The binder covers a mostly helical surface of a 16S rRNA (Guanine966-N2)-methyltransferase from Desulfonauticus, whose sequence here may represent a single domain.

Target sequence: MIKITGGKLKGRKIFTVSGPGYRPATSRVRESLFSSLGSLGFFRGDEVVLDVFAGSGALGFEALSRGAKTVYFVEKMPKACASLKRTTLDLDLRENTVIICKDAFKALMNFPSRVKFDLIFVDPPYAKKCLLEIMNLILVNNLLKTNGVLIAEVEKSFCVEQDLFSLELIKEKLFGQTKVFIWKK

The target's helices present hydrophobic F105, M109, L132, L137 and V140 among polar and charged residues, including K128, K129, E133, N136 and N141. Loops add D103, D163 and L164. The binder, a 70-residue miniprotein, meets this surface with its first and fourth helices.

Starting binder: MTIAEQMIKHIRQILKGEDLERFLAAFEEYDRTGSTAALDRFFDAAGGELADLRIVAQAYERKIREERAQ

Predicted complex (target, then binder):
Amino acid sequence: MIKITGGKLKGRKIFTVSGPGYRPATSRVRESLFSSLGSLGFFRGDEVVLDVFAGSGALGFEALSRGAKTVYFVEKMPKACASLKRTTLDLDLRENTVIICKDAFKALMNFPSRVKFDLIFVDPPYAKKCLLEIMNLILVNNLLKTNGVLIAEVEKSFCVEQDLFSLELIKEKLFGQTKVFIWKK
Amino acid sequence: MTIAEQMIKHIRQILKGEDLERFLAAFEEYDRTGSTAALDRFFDAAGGELADLRIVAQAYERKIREERAQ
């Protein structure tokens, strides 16, 4: 069970999916992450957010609750997409969400050029080691706005070079067996 | 830094060893000739293991073509 931890929808439930590869960020991780985003000036109500590998949408729905304007959810699995749609309807968020039921790589190749994001969450399934490929697509397609923030959650053992993609590393934080990176463009 | 240089810098973070060497040789042929044939052979031989990287390479190749058409 996933509950929203802060903002206007605090305590509301997010419908969930289960199965191999579905591991949502814990409430503790989400609270810490969104506190860090608050310190960086999020959310003012105009932010457009992308949740790549959305799953049940915990990160994207949390962002909406805390004041993001619009969240794009990318998720390829039909059960997960149905769960995103249910939560969107239950929380009355249809006007604030775009649900893209496609493979992440295909979705990232096909955004209109005018669509840019203030904040991008990348939380790939651990069995699929594709963070660097996803970041390449985001950057070569210019999906992240100047001063935009990219957040990745990966397993503890993941290592990244200091000057990765010419992004500024703002924070690297360990949460047990997972690690979160926050980069700024 | 050109788009081709960016591609190589970022691909070095993903491919290692012999796979990287083979990719770089294929990219050199593409860079010189404009033909994707060597890159296609590289990815065909790698099969599904590099399917995600193939999509990344296609994105870079599209941007390189756009840059060179100006």

All structures here are computed rather than measured, and each outcome comes from comparing how a prediction model scores the interfaces. Every trial alters the template, meaning the best design so far. Changes are always in the binder.

## Trial 1: position 16

What happens with K to S at position 16, in a binder loop?

Prediction: The variant scores above the starting design and becomes the template. Neither side chain makes a lasting contact with the target, but the interface shifts elsewhere. Binder I14 gains target K129, while binder I55 and V56 lose target L137. Binder D52 loses its salt bridge to target K128 and now lies near the target's acidic D103 and E133. These mixed shifts do not explain the gain.

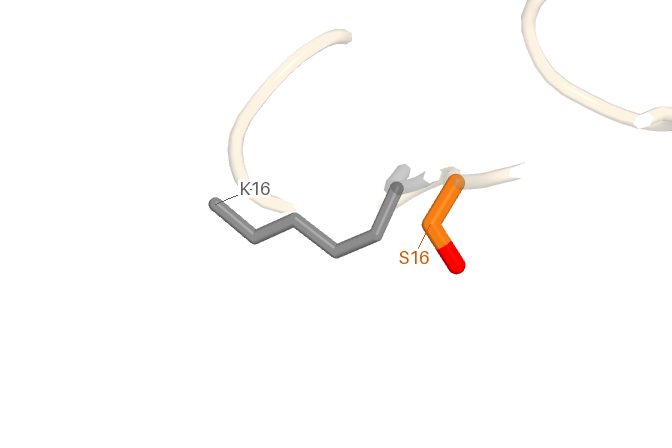
K to S at position 16, with no target residue near enough to draw; close-ups show the old side chain in gray, the new one in orange and target residues in blue. Dashes in these pictures mark polar contacts in a single prediction; some don't hold up in repeat predictions, and the text doesn't count them.

## Trial 2: position 52

How does D to N at position 52, in the fourth helix, compare?

Prediction: It is superior by the score, and N52 is carried forward. Both residues rest against target F105, but the amide keeps that contact without placing a negative charge near target D103 and E133. Relief of repulsion is a plausible reason, though one comparison cannot establish it.

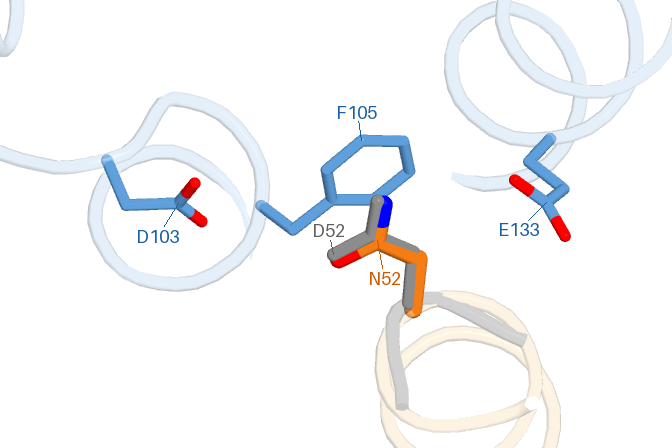
D to N at position 52, with target D103, F105 and E133.

## Trial 3: position 9

What follows from K to M at position 9, in the first helix?

Prediction: The score is about level, so the template keeps K9. Lysine lies against target L164, whereas methionine only grazes it, and binder V56 gains target N136. A more hydrophobic side chain seems to offer little at this edge.

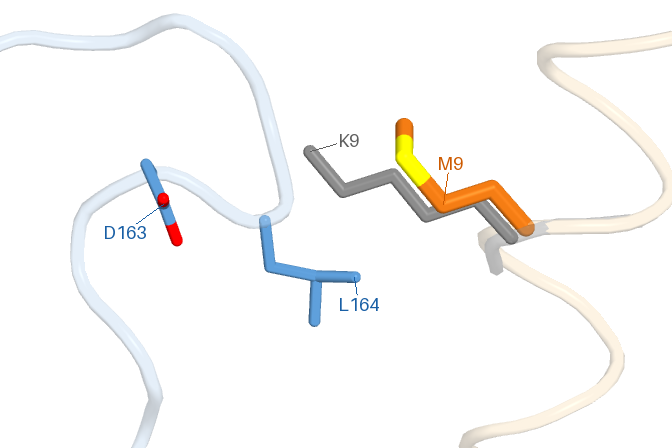
K to M at position 9, with target D163 and L164.

## Trial 4: positions 50 and 59

How does the design fare with L to M at position 50 and A to R at position 59?

Prediction: It scores far below the template and is dropped. Binder L50, in a loop, only brushes target K129, while A59, in the fourth helix, sits against target M109. The variant cannot be placed reliably on the target, so its contacts are unknown. A long, charged arginine may not fit where a methyl group meets methionine, but this trial cannot separate the changes.

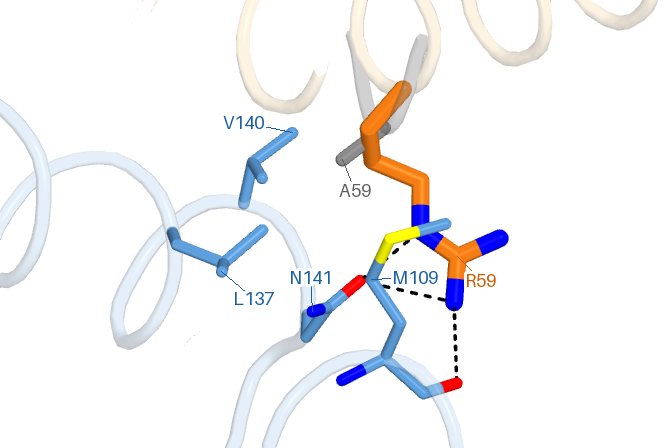
A to R at position 59, with target M109, L137, V140 and N141.

## Trial 5: positions 10 and 60

What comes of H to F at position 10 together with Y to F at position 60?

Prediction: The pair scores above the template, and both changes are kept. In the first helix, H10 hydrogen-bonds to target N136 and the backbone of L164; F10 instead lies across target L132, E133 and N136. In the fourth helix, F60 gives up the tyrosine's hydrogen bond to N136 but stays against N136 and V140. Binder V56 gains target N136 and L137, and binder I14 loses target E133. Nonpolar packing appears to outweigh the lost hydrogen bonds, though neither change can yet take the credit.

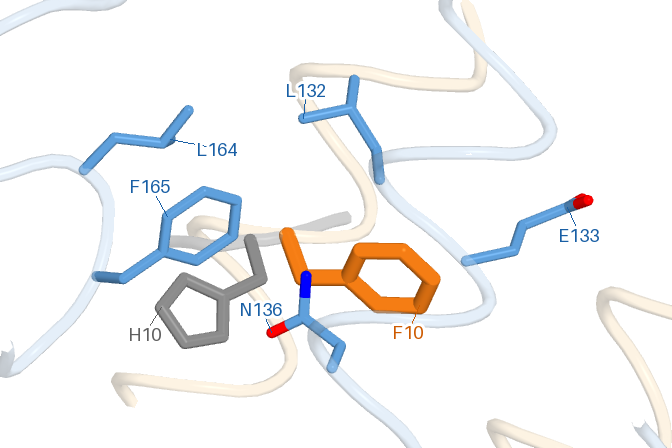
H to F at position 10, with target L132, E133, N136, L164 and F165.

## Trial 6: positions 50 and 56

Where do L to Q at position 50 and V to A at position 56 leave the design?

Prediction: The result is inferior by the score, and the template stands. Q50 adds a hydrogen bond to target K129. However, V56 in the fourth helix touches target F105, E133, N136 and L137, while alanine only skims E133 and L137. Binder L53 gains target E133, and binder F10 loses target L132. An underfilled center is a likely cause, although the changes are not tested apart.

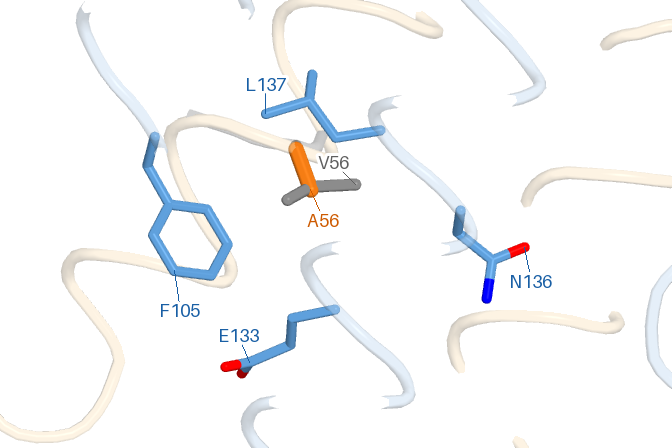
V to A at position 56, with target F105, E133, N136 and L137.

## Trial 7: positions 13 and 50

What is the effect of Q to G at position 13 with L to W at position 50?

Prediction: The two designs score much the same, and neither change is kept. Glycine, in the first helix, loses the glutamine's contact with target L164 and only just reaches L132. Tryptophan settles against target K129 more fully than leucine does. A loss and a gain may cancel, or both positions may matter little.

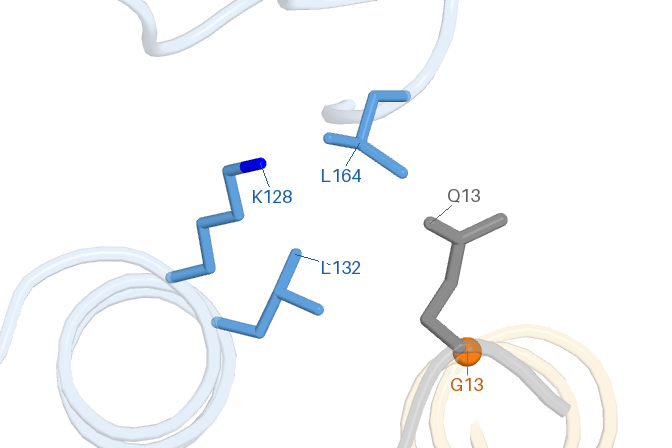
Q to G at position 13, with target K128, L132 and L164.

## Trial 8: positions 14 and 60

How do I to V at position 14 and F to A at position 60 compare with the template?

Prediction: Together they score far below it and are discarded. V14, in the first helix, retains the isoleucine's contacts with target K129 and L132. A60 loses target N136 and hardly reaches V140, and binder V56 loses target L137. The contacts point toward the missing ring, without proving it responsible.

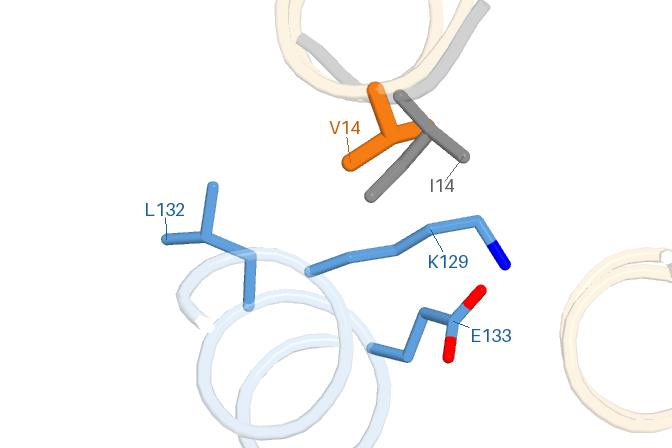
I to V at position 14, with target K129, L132 and E133.

## Trial 9: position 10

What does F to H at position 10 do on its own?

Prediction: This reversal is far inferior by the score, so F10 stays. Histidine touches target L132 and N136 and restores a hydrogen bond to N136, but loses E133. Binder V56 also loses target N136 and L137. With F60 in place, the comparison isolates a benefit from F10, probably because the larger, nonpolar ring seats this region better.

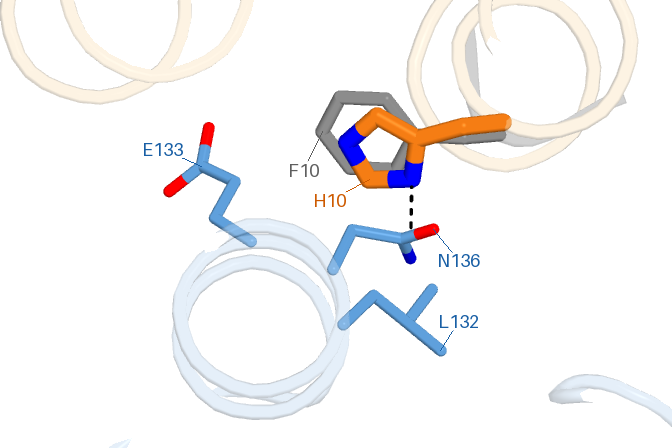
F to H at position 10, with target L132, E133 and N136.

## Trial 10: position 63

What results from K to Y at position 63, in the fourth helix?

Prediction: Tyrosine scores below lysine, which is retained. Both lie against target V140, and tyrosine also touches and hydrogen-bonds to N141. The added contacts do not account for the decline.

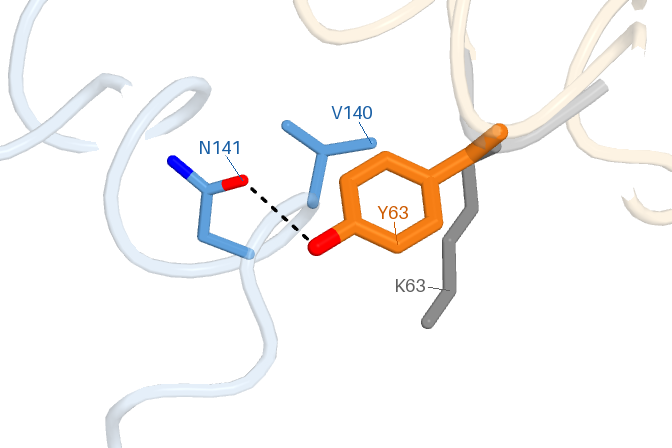
K to Y at position 63, with target V140 and N141.

## Trial 11: position 50

How does L to M at position 50 fare alone?

Prediction: The score is essentially unchanged, and L50 remains. Leucine's slight touch on target K129 disappears with methionine, at no evident cost. This suggests that arginine at position 59 causes the drop in trial 4, although the templates differ.

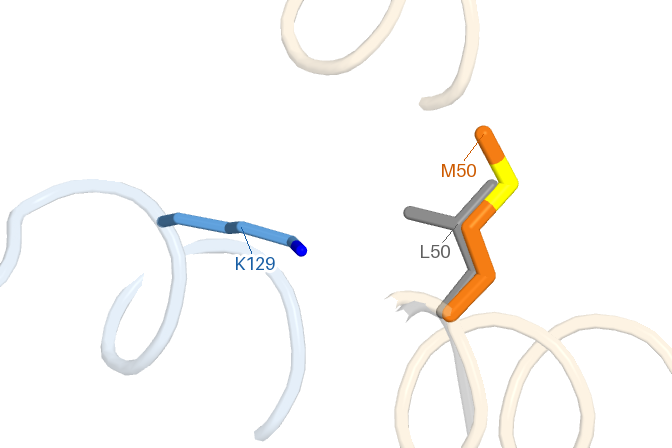
L to M at position 50, with target K129.

## Trial 12: positions 14 and 62

What happens with I to L at position 14 and R to K at position 62?

Prediction: The variant scores below the template and is set aside. L14 keeps target K129 and L132 and adds E133. In the fourth helix, R62 rests on target M109 and hydrogen-bonds to its backbone and to N141, whereas lysine holds no lasting contact. Arginine's longer reach and extra hydrogen-bond donors may matter more than charge, but L14 could share the blame.

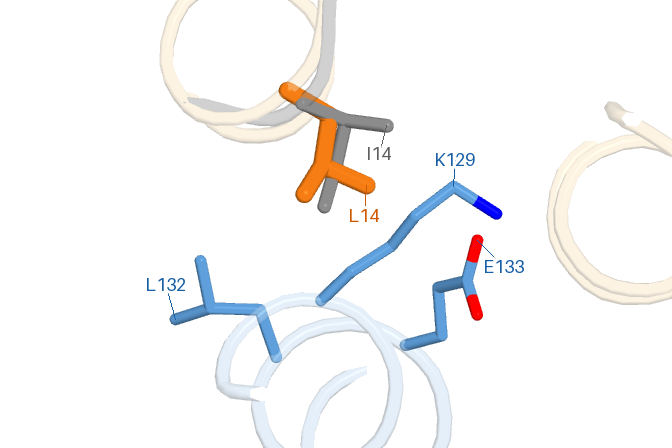
I to L at position 14, with target K129, L132 and E133.

## Trial 13: positions 14 and 52

What about I to E at position 14 with N to Y at position 52?

Prediction: The combination is far inferior by the score and is not kept. In the template, I14 meets target K129 and L132, and N52 meets target F105. The variant has no dependable modelled position on the target. Glutamate might be poorly suited beside L132 and E133, or tyrosine might crowd F105; the two cannot be distinguished.

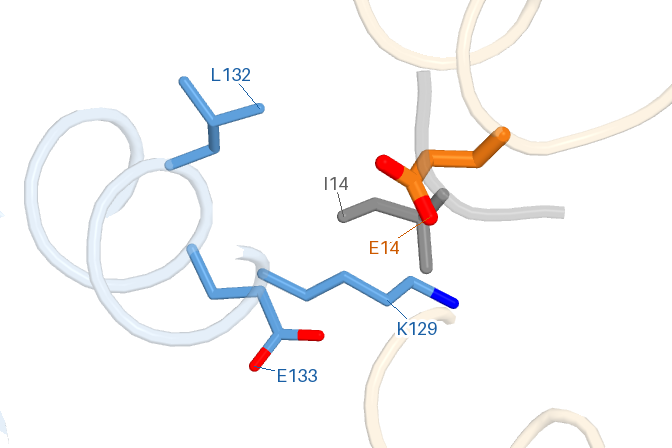
I to E at position 14, with target K129, L132 and E133.

## Trial 14: position 56

How does V to L at position 56 turn out?

Prediction: Leucine scores far below valine, so V56 stays. It still reaches target E133, N136 and L137, but loses F105. Since both residues are hydrophobic, size and branching probably matter here. Together with the alanine variant, this suggests a space closely matched to valine.

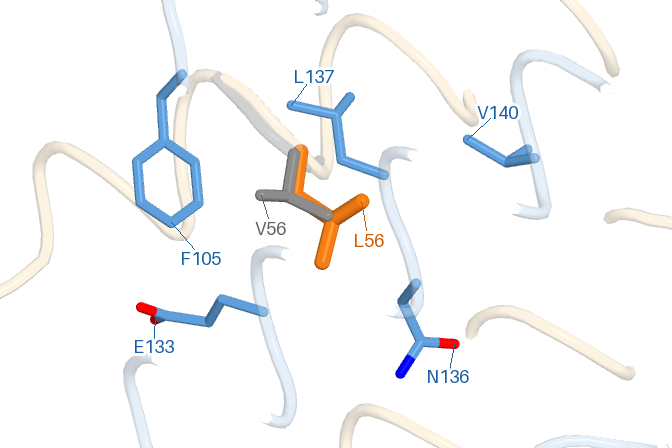
V to L at position 56, with target F105, E133, N136, L137 and V140.

## Trial 15: position 60

What does F to A at position 60 do by itself?

Prediction: The design scores far below the template, which keeps F60. The ring covers target N136 and V140, while alanine merely grazes V140, and binder V56 again loses target L137. The ring likely supports neighboring packing as well as its own. This change alone suffices for a drop like that in trial 8, leaving the effect of V14 unknown.

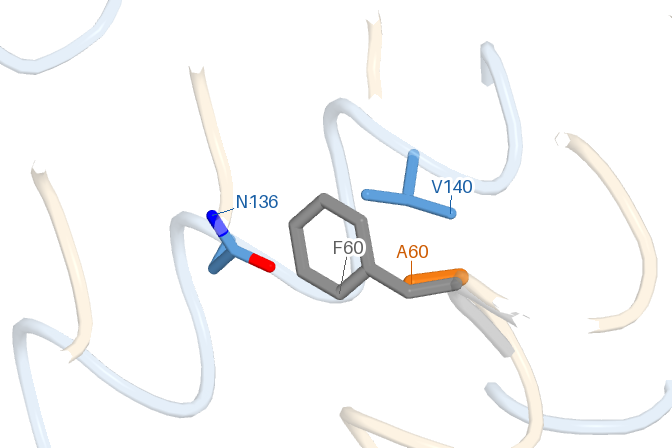
F to A at position 60, with target N136 and V140.

## Trial 16: position 52

What follows from N to D at position 52?

Prediction: The score stays roughly level, and N52 is retained. Aspartate keeps the contact with target F105 and again sits near D103 and E133. Given trial 2, any penalty for this charge appears modest or dependent on the surrounding binder residues.

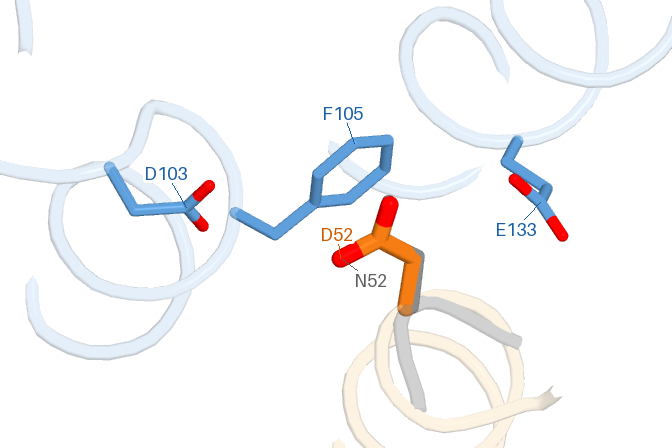
N to D at position 52, with target D103, F105 and E133.

## The resulting design

The best design overall comes from trial 5 and carries K to S at position 16, D to N at position 52, H to F at position 10 and Y to F at position 60. It scores far above the start, and its interface is predicted with confidence.

Final binder: MTIAEQMIKFIRQILSGEDLERFLAAFEEYDRTGSTAALDRFFDAAGGELANLRIVAQAFERKIREERAQ

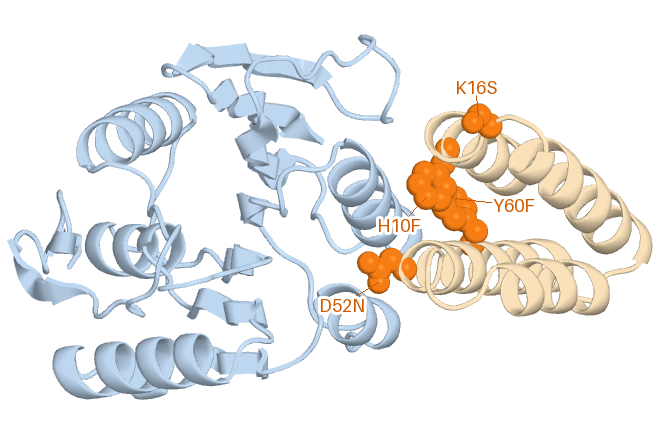
The whole final complex, with the target in pale blue, the binder in pale orange and side chains that differ from the start as orange spheres.

## What this target wants

The predictions favor a closely fitted hydrophobic center around target N136, with the clearest evidence at binder positions 10, 56 and 60. They favor phenylalanine at 10 against target L132, E133 and N136, valine at 56 reaching F105 and L137, and a ring at 60 over N136 and V140. Histidine at 10, leucine at 56 and alanine at 60 are the changes most clearly to avoid.

Paired changes suggest, less firmly, keeping a small residue at 59 against target M109, arginine at 62 for the M109 backbone and N141, and a nonpolar residue at 14 beside L132. At the margins, the predictions prefer lysine to tyrosine at 63 and, for unclear reasons, serine to lysine at 16. Asparagine at 52 matches or exceeds aspartate, while positions 9 and 50 tolerate methionine. On this surface, the predictions favor a good fit at the center over an extra hydrogen bond.